Shaping a minibinder against the bacterial toxin Doc

The binding site on the bacterial toxin Doc mixes greasy side chains with acidic and basic ones. A binder has to cover the nonpolar surface while giving charged groups either a partner or access to water. Here the binder was a helical protein of 77 residues. All structures and outcomes below were computed, and none was measured.

Target sequence: MSPVFLNPADVIQLHADQVEAFGGSRGIRDANLLASAVAQASITFGGTFLHEDLFAMAAAYLFHIAMNHPFVDGNKRTALAAAVVFLDLNGFTLPESSTERLYEATMAVAEGRMGKAALADVLRGLPFTAPSSGG

Starting binder: MKLTEKQRRVAVLFGIRMYKKYTGKEVSEEETRRHLASGNLNNRLLHRYALIALLYFQIAMEDSGYTSDDLIERLER

In the starting model, binder helix 3 ran across the site, while helices 1 and 4 gathered around target Ala21 and Phe22. Each round mutated the template, meaning the best binder so far, and was judged against it.

Round 1 tested Leu3Ile + Ser64Thr. Leu3, in the opening loop, grazed target Glu96, and Ser64 on helix 3 had no lasting contact. Predicted affinity was higher, and both mutations entered the template. Ile3 brushed target Glu96 and Thr99, and Thr64 rested on target Gly23. Binder Asp63 gained a salt bridge to target Arg77, though it also neared the like-charged target Asp73. Added packing may have helped, but neither mutation can be credited alone.

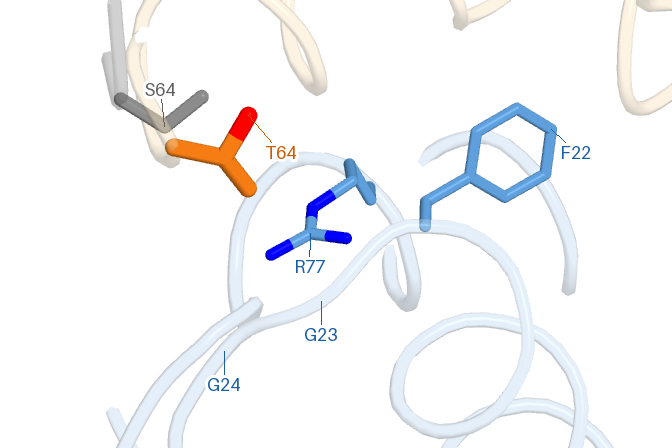
Ser64Thr, with the old side chain gray, the new one orange, and target Phe22, Gly23, Gly24 and Arg77 blue. The close-ups each come from a single predicted structure, whose polar contacts are dashed; some don't hold up in repeat predictions, and the text doesn't count them.

Round 2, Ile3Ser + Thr64Phe, altered those same contacts with target Glu96, Thr99 and Gly23. The pair ranked lower and was dropped. Phe64 spread over target Gly23, Gly24, Asp73 and Arg77, while Ser3 lost touch with Doc. Either the loosened loop or a nonpolar ring against charged groups could be responsible.

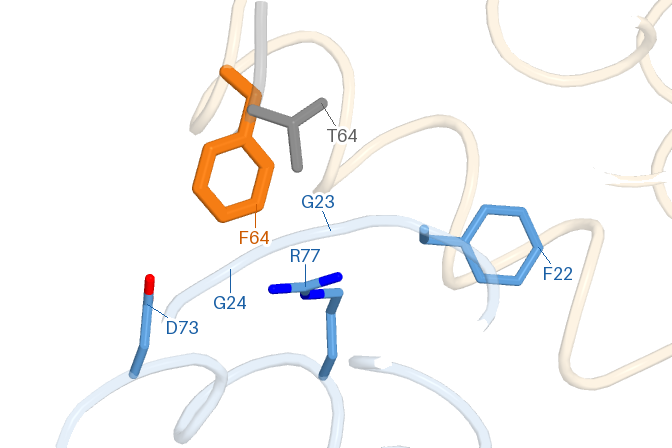
Thr64Phe beside target Gly23, Gly24, Asp73 and Arg77.

In round 3, Ala53Gly removed a helix 3 methyl group that lay against target Phe22. This was computed to be favorable and was kept. Gly53 only skimmed the ring, and binder His47 gained a hydrogen bond to the backbone of target Leu94. Glycine usually destabilizes a helix, but the extra room may have let this one settle better.

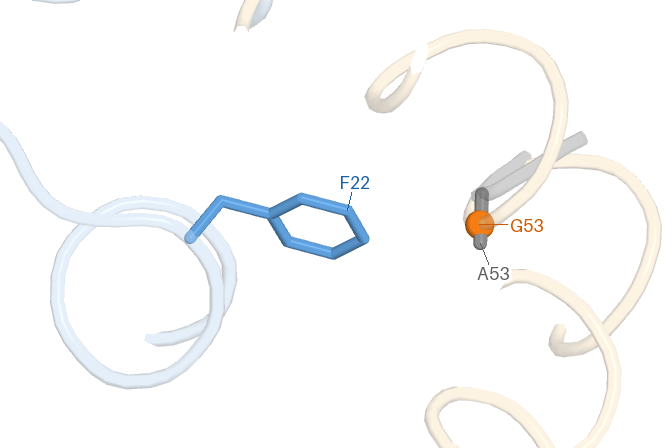
Ala53Gly next to target Phe22.

Round 4 introduced Leu36Tyr on helix 2, where leucine just reached target Glu96. The modelled interaction got weaker, so leucine stayed. Tyr36 lay against Glu96 and hydrogen-bonded to it, perhaps without repaying the cost of stripping water from the carboxylate.

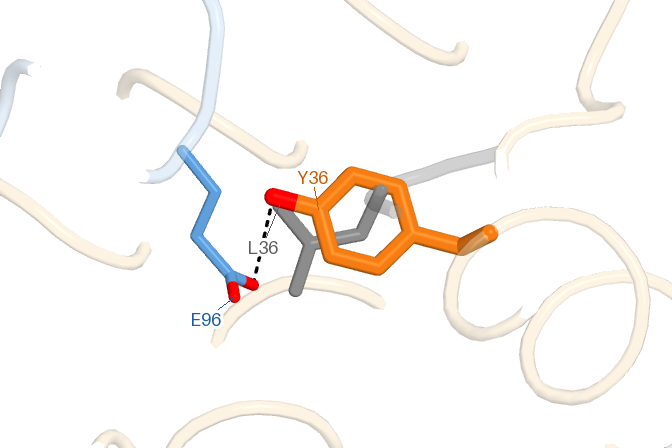
Leu36Tyr with target Glu96.

Round 5 tried Asp63Tyr on helix 3, replacing an acid that sat near target Asp73 and formed salt bridges with target Lys76 and Arg77. The result was a predicted loss, and Asp63 remained. Tyrosine leaned on target Lys76 and Met107 but could not replace the bridges, which apparently outweighed the nearby repulsion.

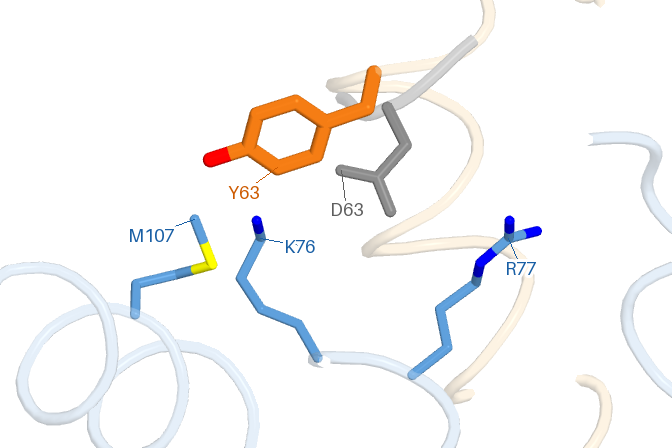
Asp63Tyr among target Lys76, Arg77 and Met107.

Round 6 made Phe57Gln on helix 3, where the ring had only glancing contact with target Phe22. The variant ranked higher and became the template. Gln57 settled against Phe22, and binder His47 added contact with target Thr93. A slimmer, more flexible side chain probably fitted beside the target's ring more easily.

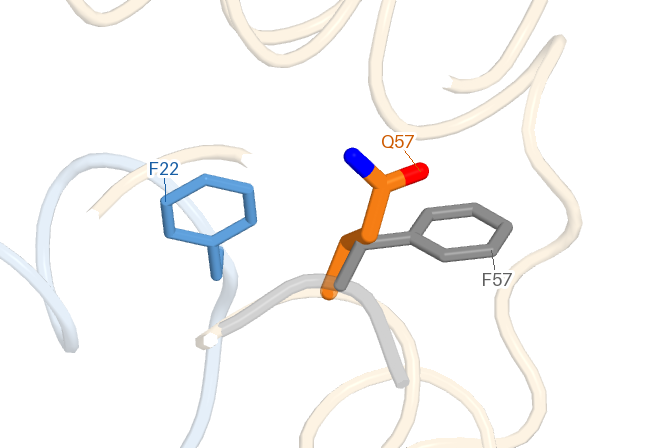
Phe57Gln beside target Phe22.

In round 7, Leu54His changed a helix 3 residue lying on target Glu96 and Thr99. Predicted affinity was lower, and the template stood. Histidine kept both contacts and hydrogen-bonded to Glu96, but binder His47 lost its bond to target Leu94, and binder Tyr66 left target Phe22. The new bond may have come at the expense of fit elsewhere.

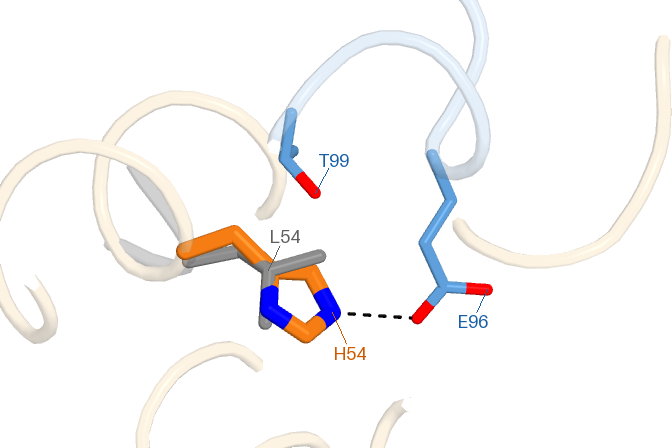
Leu54His with target Glu96 and Thr99.

Round 8, Leu36His, returned to the leucine at the fringe of target Glu96. It ranked far lower and was discarded. Like tyrosine, histidine touched and hydrogen-bonded to Glu96, while binder Tyr22 lost contacts with target Gln13 and Asp17. Both results suggest that a polar ring here costs more than its hydrogen bond returns.

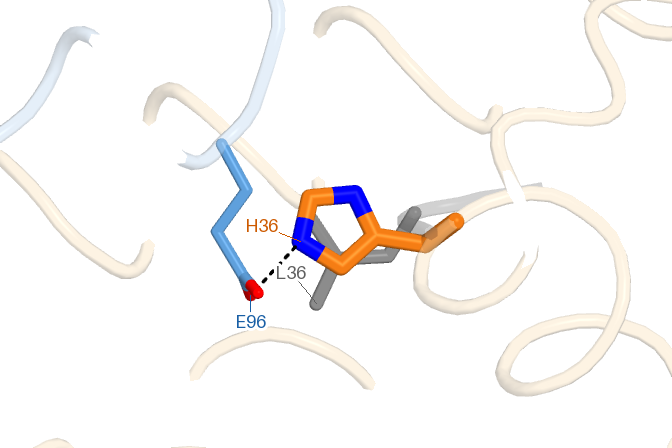
Leu36His facing target Glu96.

Round 9 combined Phe14Val + Leu51Arg. Phe14 on helix 1 covered target Ala21 and Phe22, and Leu51 on helix 3 met target Leu94 and Glu96. The predicted loss was large, and neither was kept. Val14 no longer reached Ala21. Arg51 lay along target Leu94, Pro95 and Glu96 without forming a salt bridge, and binder His47 lost its hold on the target. Reduced nonpolar cover and an unpaired charge are both plausible causes.

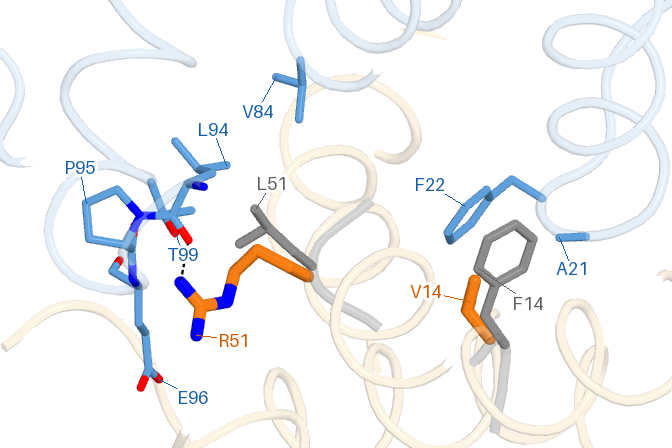
Phe14Val + Leu51Arg with target Ala21, Phe22, Leu94, Pro95 and Glu96.

Round 10 tested Arg74Leu on helix 4, where arginine hydrogen-bonded to the backbone of target Glu20 and Ala21. The modelled interaction got much weaker, so Arg74 stayed. Leucine hardly reached Ala21, and binder Gln57 and Tyr66 slipped off target Phe22. Arginine probably anchored this region through carbonyls exposed at the end of the target helix.

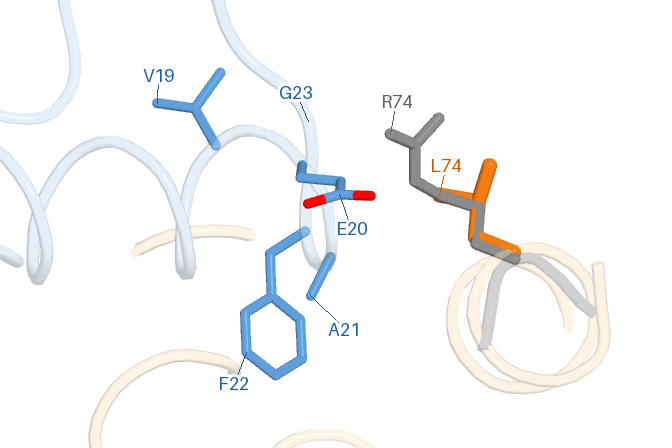
Arg74Leu near target Glu20, Ala21 and Phe22.

In round 11, Ile59Tyr enlarged a helix 3 residue nestled among target Lys76, Arg77 and Tyr103. It was computed to be unfavorable and was set aside. Tyrosine additionally reached target Leu80 and Thr106, but binder Asp63 lost its bridge to Lys76, and binder Ala60 left Arg77. The ring likely crowded its neighbors.

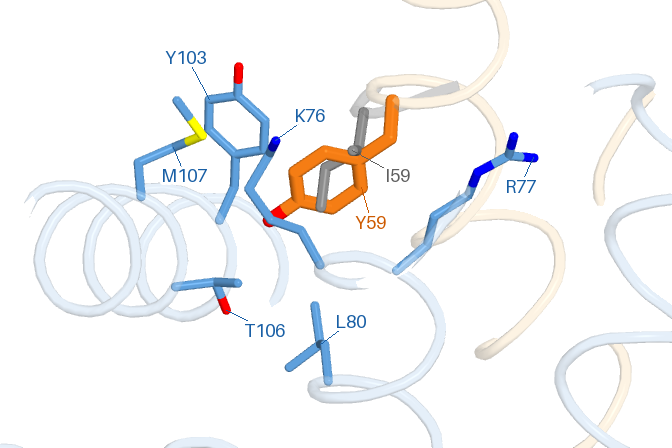
Ile59Tyr amid target Lys76, Arg77, Leu80, Tyr103 and Thr106.

Round 12, Tyr56Thr, shortened a helix 3 residue that touched target Gln18, Phe22, Arg77 and Ala81. Predicted affinity was much higher, and Thr56 joined the template. It stayed against Gln18 and Arg77 and formed a hydrogen bond to Gln18, while binder Lys21 gained a salt bridge to target Glu20. A compact hydroxyl side chain seems to suit this partly polar spot better than a bulky ring.

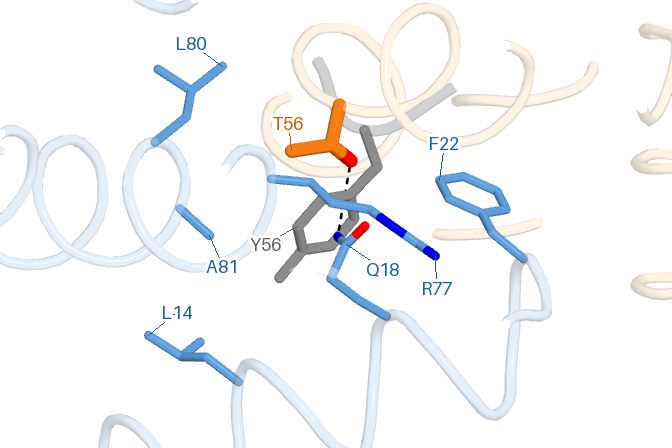
Tyr56Thr with target Gln18, Phe22, Arg77 and Ala81.

Round 13 placed Tyr66His in the loop after helix 3, where tyrosine leaned on target Phe22. The ranking was about the same, and Tyr66 was retained. Histidine hydrogen-bonded to the Phe22 backbone instead, apparently an even trade.

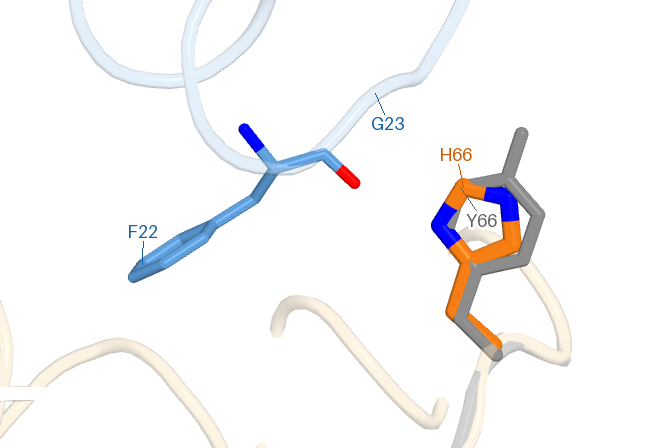
Tyr66His beside target Phe22 and Gly23.

Round 14 paired Gln58Tyr + Thr64Tyr on helix 3, where the old residues touched target Tyr103 and Gly23, respectively. Predicted affinity was essentially unchanged, and the template stood. Tyr58 added target Thr99, and Tyr64 hydrogen-bonded to target Asp73 and Arg77. Losses elsewhere, including the bond from binder Glu62 to target Tyr103, may have cancelled these additions.

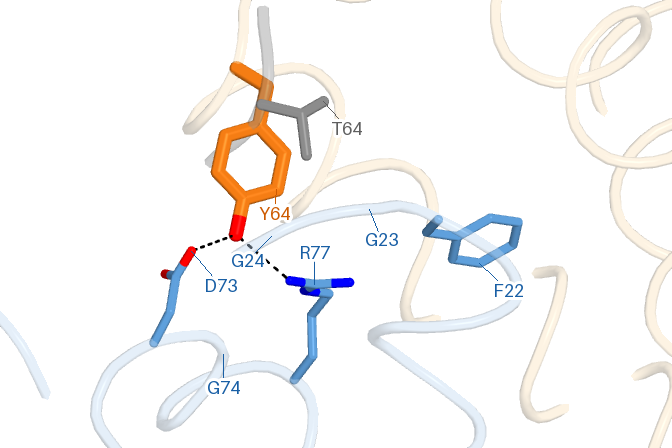
Thr64Tyr with target Gly23, Gly24, Asp73 and Arg77.

Round 15 tried Met18Tyr + Gln57Leu. Met18 on helix 1 rested on target Asp17, and Gln57 on target Phe22. The pair was computed to be neutral and was not adopted. Tyr18 hydrogen-bonded to target Glu20 and the Asp17 backbone, while Leu57 maintained the Phe22 contact. Each mutation may have mattered little, or they may have offset each other.

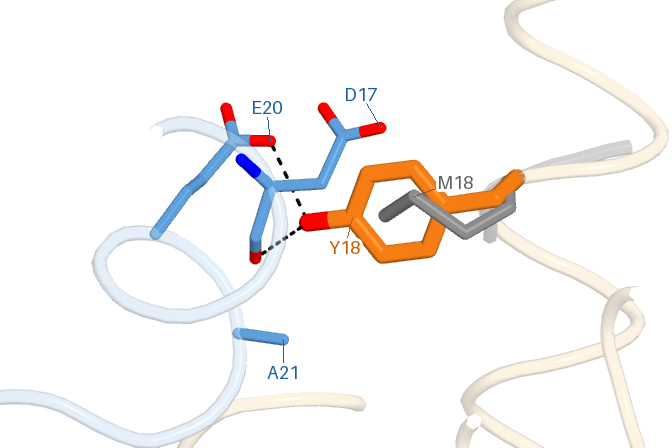
Met18Tyr near target Asp17, Glu20 and Ala21.

In round 16, Leu54Arg replaced a leucine that now touched only target Glu96. The modelled interaction held about steady, and leucine stayed. Arginine formed a salt bridge with Glu96 and reached target Thr99. Its flexible chain may have fitted better than histidine's ring, with the bridge merely repaying the cost of displacing water.

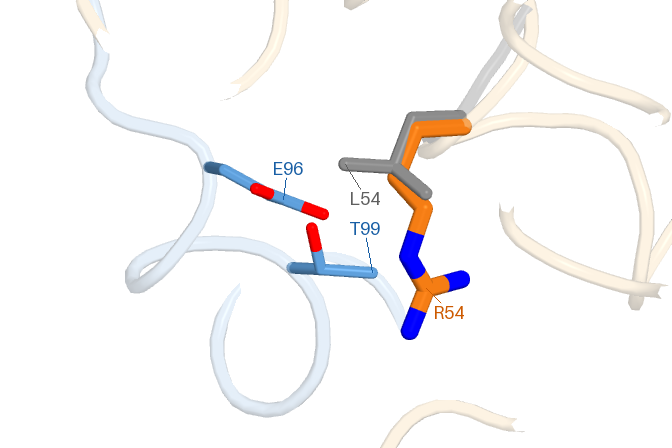
Leu54Arg with target Glu96 and Thr99.

Round 17 made Leu75Phe on helix 4, where leucine met target Ala21. The variant ranked about level and was not carried forward. The ring reached target Phe22 as well, and the contacts do not explain why this brought no benefit.

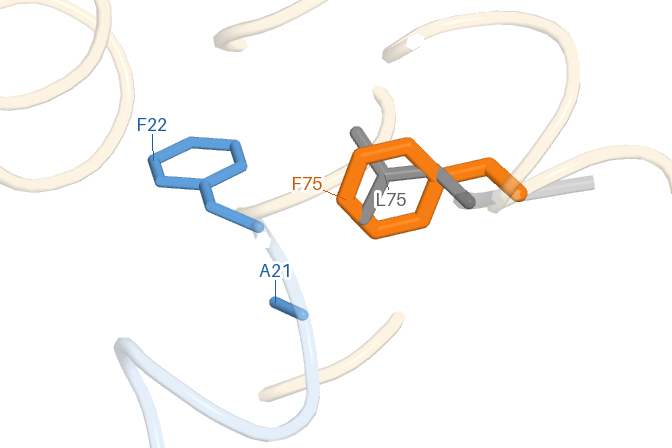
Leu75Phe beside target Ala21 and Phe22.

The best design was the template from round 12, which carried Leu3Ile + Ala53Gly + Tyr56Thr + Phe57Gln + Ser64Thr and ranked far higher than the start.

Final binder: MKITEKQRRVAVLFGIRMYKKYTGKEVSEEETRRHLASGNLNNRLLHRYALIGLLTQQIAMEDTGYTSDDLIERLER

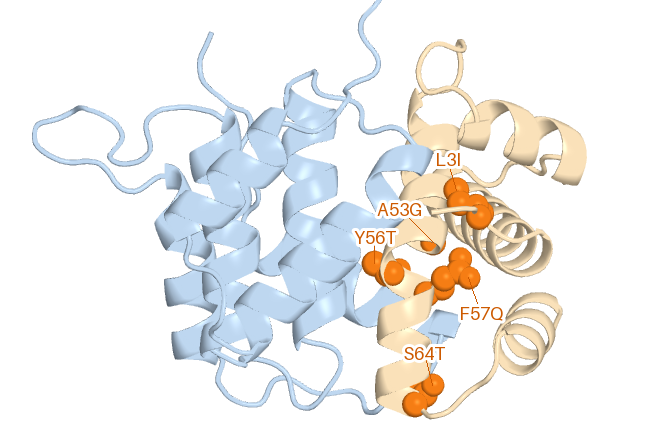
The final complex, with the target pale blue, the binder pale orange and side chains that differ from the start as orange spheres.

The predictions favor a helix 3 with modest side chains near target Gln18 and Phe22: glycine at binder position 53, threonine at 56 and glutamine over phenylalanine at 57. Ile59 is preferred to tyrosine, and binder Ile3 and Thr64 are supported as a pair, as are the nonpolar Phe14 and Leu51. The clearest polar preferences are an acid at 63 for target Lys76 and Arg77, and arginine at 74 for the backbone of target Glu20 and Ala21. Binder Arg8, Lys21, Arg44 and Arg48 also pair with target acids, although they were never varied. The models argue against polar rings at binder positions 36 and 54, and against adding a contact where it disturbs those already in place.